# Substitutions in a minibinder against a bacterial T9SS type A sorting domain

The site on this bacterial T9SS type A sorting domain-containing protein poses a problem of mixed chemistry. Its strands display mostly nonpolar side chains and a lysine, while the neighboring loops add proline, glycine and polar groups. A binder must cover the greasy surface without stranding polar atoms away from water.

Target sequence: MVDAARPNPFATRTSIRLTLDAAAAVDVGVYDLAGRRLATLHAGPLAIGVHTFDWDGRPDDGGAVRSGVYFVRAGVVGHPATTQKLVMVRGD

Starting binder, a 74-residue minibinder that meets the site with two helices: LSREERRRVRKEIRTTQKYIRVVKGLIRGYERLLDETPEEKREKRKLYEDTKRFLEEQIIPNLEEKEARLKAML

The predicted pose of the binder on its target:
Amino acid sequence: MVDAARPNPFATRTSIRLTLDAAAAVDVGVYDLAGRRLATLHAGPLAIGVHTFDWDGRPDDGGAVRSGVYFVRAGVVGHPATTQKLVMVRGD
Amino acid sequence: LSREERRRVRKEIRTTQKYIRVVKGLIRGYERLLDETPEEKREKRKLYEDTKRFLEEQIIPNLEEKEARLKAML
Repeated sequence: MVDAARPNPFATRTSIRLTLDAAAAVDVGVYDLAGRRLATLHAGPLAIGVHTFDWDGRPDDGGAVRSGVYFVRAGVVGHPATTQKLVMVRGD
Repeated sequence: LSREERRRVRKEIRTTQKYIRVVKGLIRGYERLLDETPEEKREKRKLYEDTKRFLEEQIIPNLEEKEARLKAML
């Protein structure tokens, strides 16, 4: 289960918390409104427990960072995907 | 509160006010996107409406409440 990001809104960095009841293959990505994947926060197996992923608002490909709404999606094999909205506020 | 603590609170108020301004600008942007998006593009319109509602109903009220709490500390 993915908790709401903290802080949210954020200017420089936010943290996303995922809690697993069992070991599973996990994919955590950040997407824009057009559905484009901007960043991979995790891909691969994770153990049971609480996992934290940070995002600093930067796309993996080094593209522009703009104020806006983004979406973190956690796909856990054997479970429905969960999505949370991120609100990023850039200086200016 | 000490002078230093009041200064920190005032800075946090200004930051919160900036966030409110930026988020309100995002809301206006979604209103414009909805005006420009044909009704037959239902999934895209729903996404914009849901996002605008999220900002209006969760983000703005929480920021305004935070601003009020910070101002009350002074």

All structures and binding changes here are a model's predictions, not measurements. Each design is built on and compared with the current lead, initially the starting binder. Substitutions always refer to the binder.

## Val22Ile + Leu55Ile + Leu63His

Val22 in helix 1 rests on target Val89; in helix 2, Leu55 meets target Val69 and Val87, and Leu63 meets target Pro9. Where these substitutions are made, predicted affinity falls sharply. The model finds no reliable pose. Altered shape or histidine's polarity may disturb the nonpolar fit, but the effects cannot be separated.

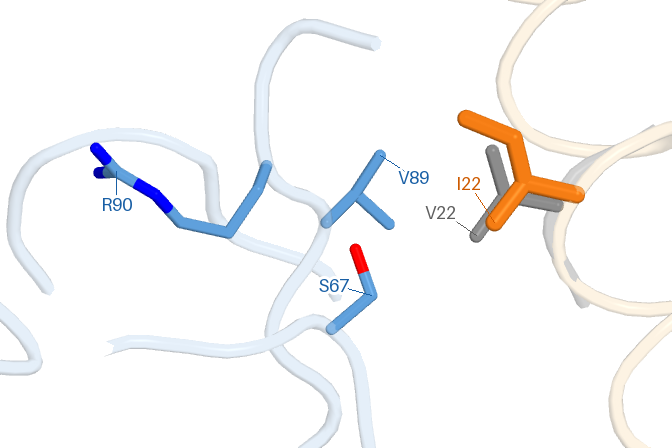
Val22Ile, overlaid on the earlier pose near target Ser67, Val89 and Arg90, with the old side chain gray, the new one orange and target residues blue. These views use one predicted model apiece and draw its polar contacts as dashes; the text goes by what most predictions agree on, which may be fewer bonds.

## Thr51Ile

Thr51 in helix 2 lies against target Val69. Looking at Thr51Ile, the predicted binding verdict is favorable. Isoleucine keeps Val69 and also reaches target Phe71. Exchanging a hydroxyl for a longer hydrocarbon branch probably suits this greasy strand. This design becomes the current lead.

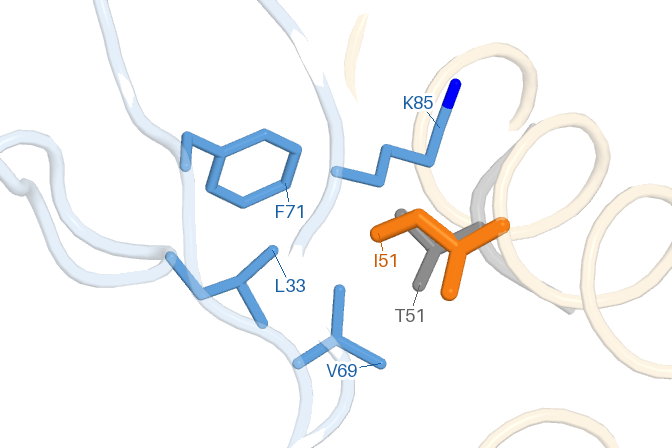
Thr51Ile with target Leu33, Val69, Phe71 and Lys85.

## Lys18Tyr

Lys18 in helix 1 only grazes the target from Val89 to Asp92. In the model, Lys18Tyr seems to hurt binding. The tyrosine leans on Val89 and hydrogen-bonds to the backbone of target Arg90, but binder Tyr19 loses target Pro9. The adjacent rings may compete for position, and the substitution is dropped.

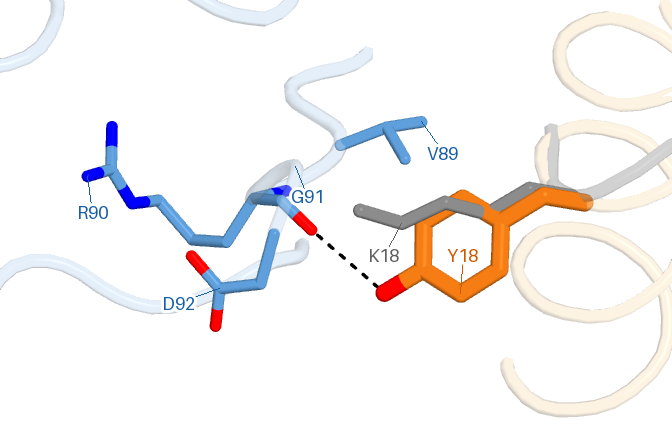
Lys18Tyr with target Val89, Arg90, Gly91 and Asp92.

## Tyr19Leu + Phe54Leu

Tyr19 in helix 1 covers target Pro9 and Val89, and Phe54 in helix 2 covers target Lys85 and Val87. Given these substitutions, the model would expect greatly diminished binding. No dependable complex emerges. Leucine may fill these spaces less well than a ring, though either change could be responsible.

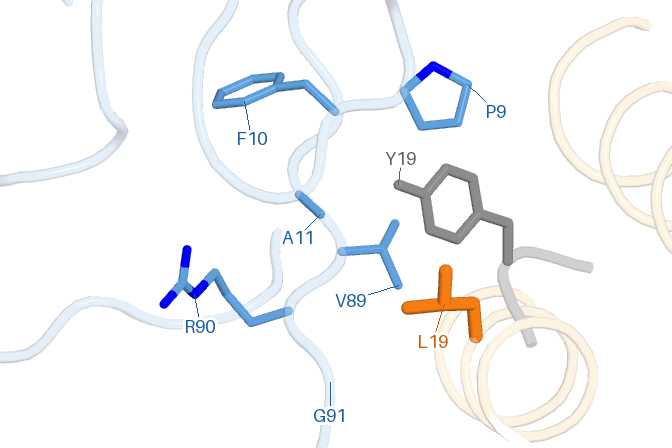
Tyr19Leu with target Pro9, Phe10, Ala11 and Val89.

## Val22Thr + Leu26Glu + Tyr48Trp

In helix 1, Val22 touches target Val89 and Leu26 touches target Gly68; Tyr48 in helix 2 touches target Leu33. Where all three are replaced, modelled affinity drops steeply. The binder has no convincing placement. Burying a hydroxyl and a charge is a plausible cost, although tryptophan's bulk could contribute.

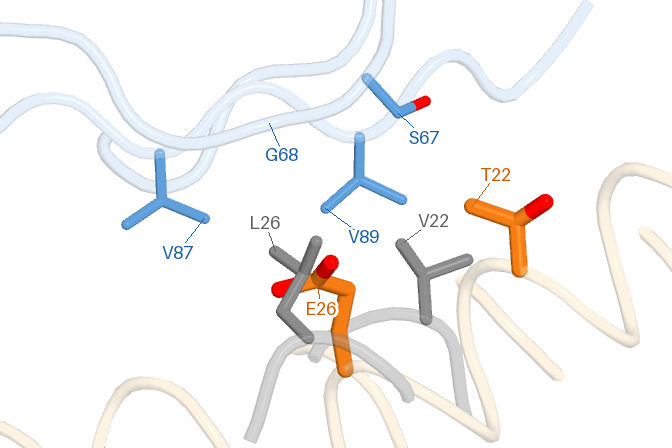
Leu26Glu and Val22Thr with target Ser67, Gly68, Val87 and Val89.

## Leu26His

Leu26 in helix 1 sits over target Gly68. Looking at Leu26His, the computed binding verdict is strongly unfavorable. This change alone leaves the pose uncertain. Glycine has no side chain, so residue 26 approaches the strand itself, where histidine's nitrogens may lose water without finding partners.

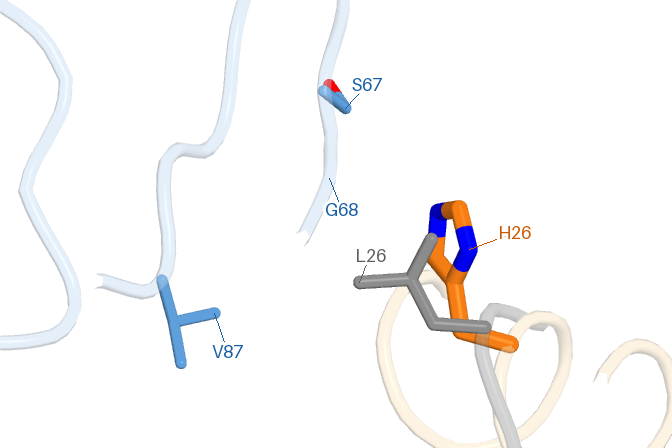
Leu26His, overlaid on the earlier pose near target Ser67, Gly68 and Val87.

## Glu39Lys

Glu39, in the binder's loop, makes no lasting contact with the target. Glu39Lys seems not to matter for predicted binding. Lysine also stays clear of the target, so the reversed charge probably just faces solvent. The current lead is unchanged.

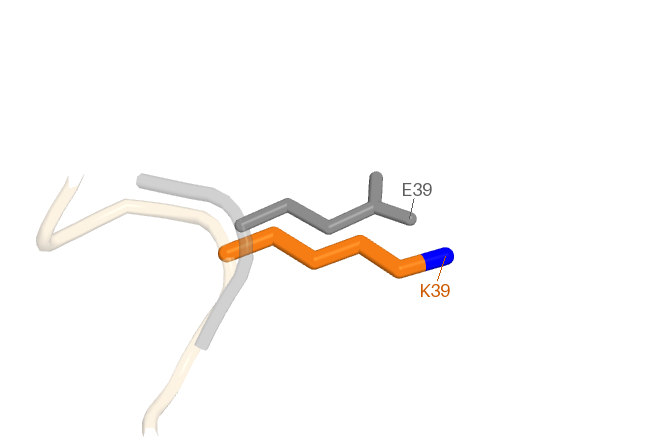
Glu39Lys, with no target residue near enough to draw.

## Tyr19Phe + Val23Pro + Leu55Ala

In helix 1, Tyr19 contacts target Pro9 and Val89, while Val23 brushes target Pro9 and Val87. Leu55 in helix 2 contacts target Val69. Given this combination, the model would expect much weaker binding. It cannot settle on a pose. Proline can kink a helix and alanine can leave a cavity, but neither is tested alone.

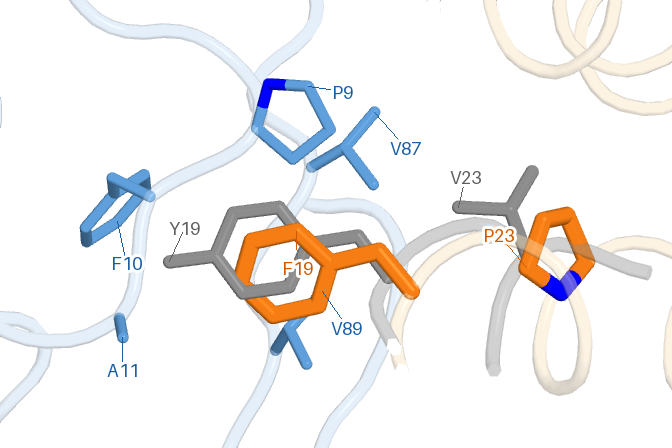
Tyr19Phe and Val23Pro, overlaid on the earlier pose near target Pro9, Val87 and Val89.

## Asp50Asn + Phe54Tyr + Leu63Val

Along helix 2, Asp50 skims target Lys85, Phe54 lies on target Lys85 and Val87, and Leu63 meets target Pro9. Where these substitutions are made, predicted affinity is roughly preserved. Asn50 hydrogen-bonds to Lys85, Tyr54 keeps the ring's contacts and hydrogen-bonds to target Asn8, and Val63 retains Pro9. Binder Tyr19 also gains target Ala11. The new bonds may merely replace bonds to water, and the current lead stays.

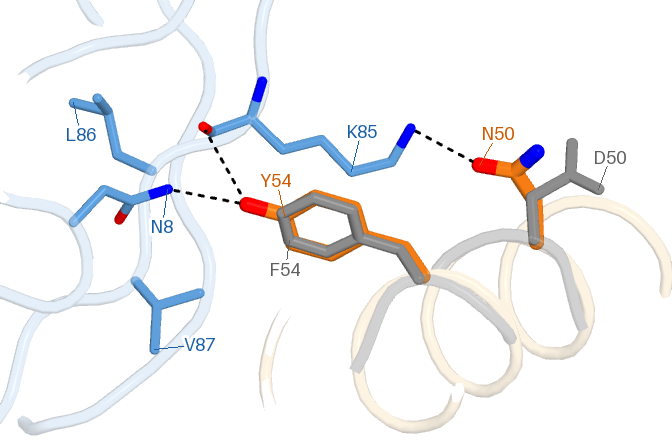
Phe54Tyr and Asp50Asn with target Asn8, Lys85 and Val87.

## Leu55Phe

Leu55 in helix 2 presses against target Val69. Looking at Leu55Phe, the predicted binding verdict is heavily unfavorable. No trustworthy pose remains. Both residues are nonpolar, so shape is the likely issue, consistent with the poor predictions for combinations containing Ile55 or Ala55.

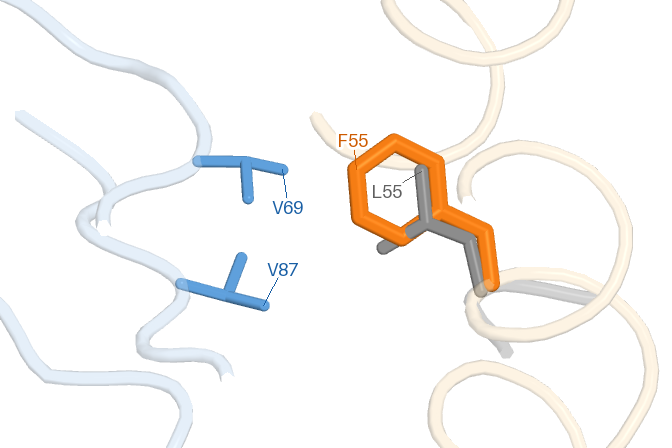
Leu55Phe with target Val69 and Val87.

## Lys18His + Ile59Gln

Lys18 in helix 1 lightly touches target Val89 through Asp92, and Ile59 in helix 2 bridges target Pro9 and Val87. In the model, this pair seems to hurt binding badly. The complex is no longer well defined. An amide between two nonpolar residues is a likely liability, though His18 may share the blame.

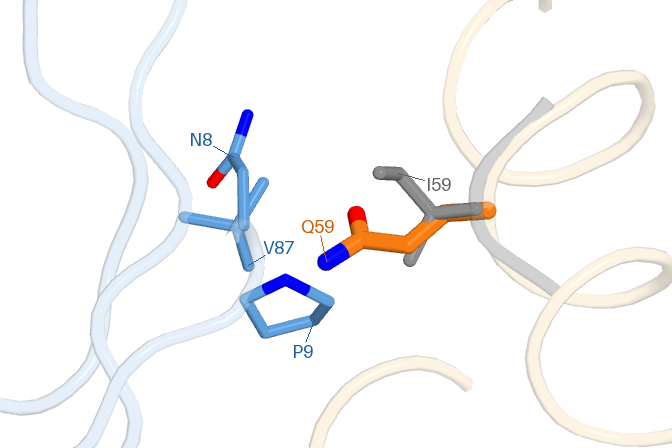
Ile59Gln, overlaid on the earlier pose near target Asn8, Pro9 and Val87.

## Leu26Phe + Tyr30Phe

In helix 1, Leu26 rests on target Gly68, while Tyr30 makes only glancing contact with target Leu33 and Val69. Given both phenylalanines, the model would expect improved binding. Phe26 spreads across target Ser67, Gly68 and Val87, Phe30 settles against Leu33 and Val69, and binder Ile51 gains target Lys85. A flat ring lacking histidine's polarity may suit the glycine, and losing a hydroxyl may ease burial of residue 30. The credit belongs to the pair, and this design becomes the current lead.

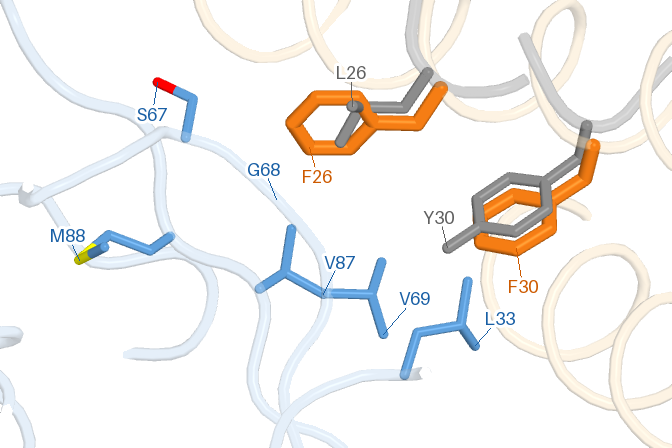
Leu26Phe and Tyr30Phe with target Leu33, Ser67, Gly68, Val69 and Val87.

## Val22Ser

Val22 in helix 1 abuts target Val89. Where Val22Ser is made, computed affinity plunges. Serine still touches Val89, so the contact partner alone does not explain the loss. A small polar group probably covers this valine poorly.

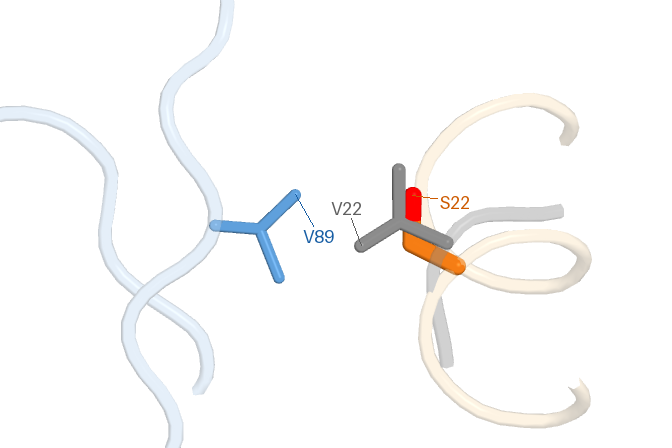
Val22Ser with target Val89.

## Arg3Pro + Lys18Tyr + Tyr19Gln

In helix 1, Arg3 has no stable target contact, Lys18 hydrogen-bonds to the backbone of target Gly91, and Tyr19 lies on target Pro9 and Val89. Looking at this trio, the predicted binding verdict is favorable. Tyr18 extends along target Val89, Gly91 and Asp92, Gln19 keeps Val89, and Pro3 stays off the interface. Binder Ile59 gains target Asn8. Lys18Tyr fares worse beside Tyr19, so the slimmer glutamine may give it room, although other positions also differ between those designs. All three carry forward into the current lead.

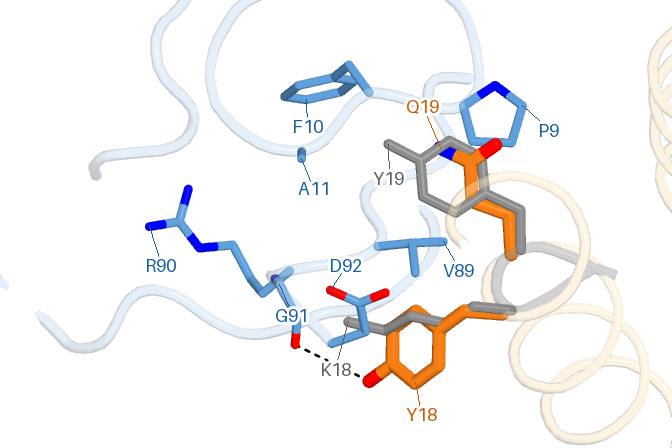
Lys18Tyr and Tyr19Gln with target Pro9, Val89, Gly91 and Asp92.

## Tyr18Leu

Tyr18 in helix 1 spans target Val89, Gly91 and Asp92. Tyr18Leu seems to hurt modelled binding. Leucine retains only Gly91, and binder Ile59 loses target Asn8. With Gln19 alongside, the ring appears useful for its reach along the target's tail, and it is kept.

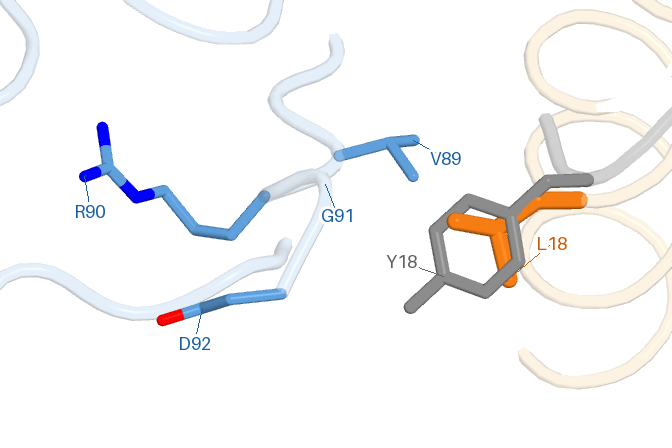
Tyr18Leu with target Val89, Arg90, Gly91 and Asp92.

## Tyr18Lys + Gln19Trp + Val22Tyr

Tyr18, Gln19 and Val22 of helix 1 all touch target Val89, and Tyr18 also reaches target Gly91 and Asp92. Given these substitutions, the model would expect severely diminished binding. Trp19 contacts target Pro9, Phe10 and Val89, and Tyr22 keeps Val89 while hydrogen-bonding to the backbone of target Arg90. However, Lys18 only skirts Gly91 and Asp92, and binder Ile59 loses target Asn8. Losing Tyr18 and crowding Val89 may outweigh the added contacts.

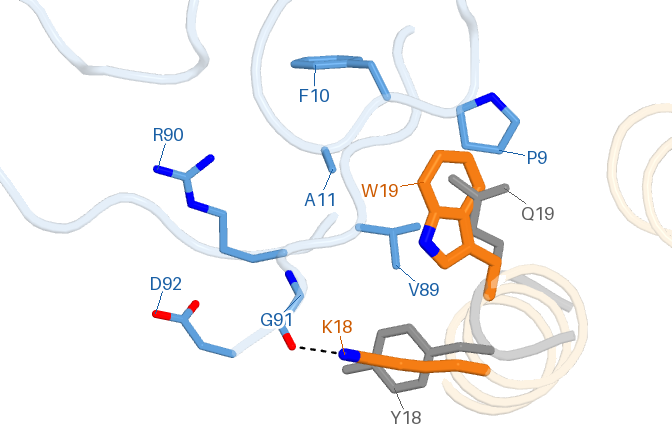
Tyr18Lys and Gln19Trp with target Pro9, Phe10, Val89, Gly91 and Asp92.

## Gln19Arg + Leu55Ser + Leu63Thr

Gln19 in helix 1 meets target Val89; in helix 2, Leu55 meets target Val69 and Leu63 meets target Pro9. Where these substitutions are made, predicted affinity falls a long way. No credible pose is found. Small polar residues probably cannot replace the leucines' nonpolar cover, though arginine's part is unknown.

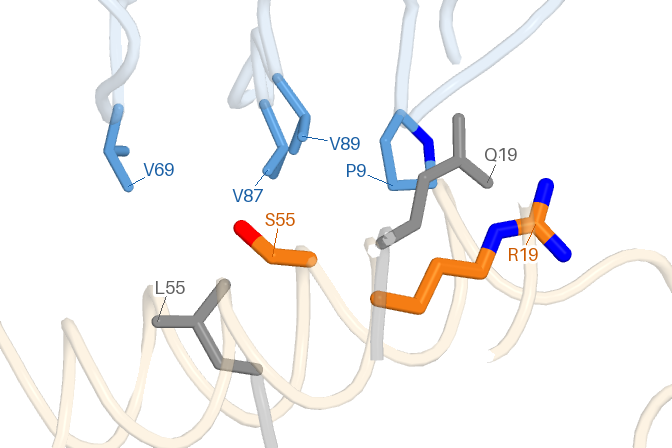
Leu55Ser and Gln19Arg, overlaid on the earlier pose near target Pro9, Val69, Val87 and Val89.

## What the predictions favor

The best design carries Arg3Pro + Lys18Tyr + Tyr19Gln + Leu26Phe + Tyr30Phe + Thr51Ile. It has a confidently modelled interface and is predicted to bind far better than the starting binder.

Final binder: LSPEERRRVRKEIRTTQYQIRVVKGFIRGFERLLDETPEEKREKRKLYEDIKRFLEEQIIPNLEEKEARLKAML

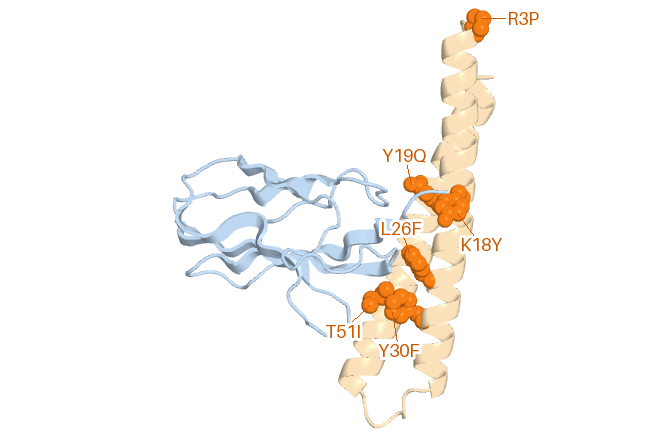
The final complex, with the target pale blue, the binder pale orange and side chains that differ from the start as orange spheres.

The predictions favor well-fitted nonpolar cover over the target's strands. On the binder, that means valine at 22 against target Val89, isoleucine at 51 against target Val69 and Phe71, and leucine at 55 against Val69. Phenylalanines at 26 and 30 together cover target Gly68, Val87, Leu33 and Val69. Binder Leu47 and Tyr48 also hold Leu33, while Ile59 and Leu63 hold target Pro9.

The margins appear more accommodating. Binder position 54 takes phenylalanine or, in the combination tried, tyrosine beside target Lys85. Tyrosine at 18 is favored along the target's tail in the design with glutamine at 19.

The model disfavors polar side chains at binder positions 22 and 26 and a ring at 55. Combinations that shrink 55 or put a polar group at 59 also fare poorly. Added hydrogen bonds bring no predicted gain in these designs, so the side chains to prefer are those that fit the nonpolar surface without crowding their neighbors.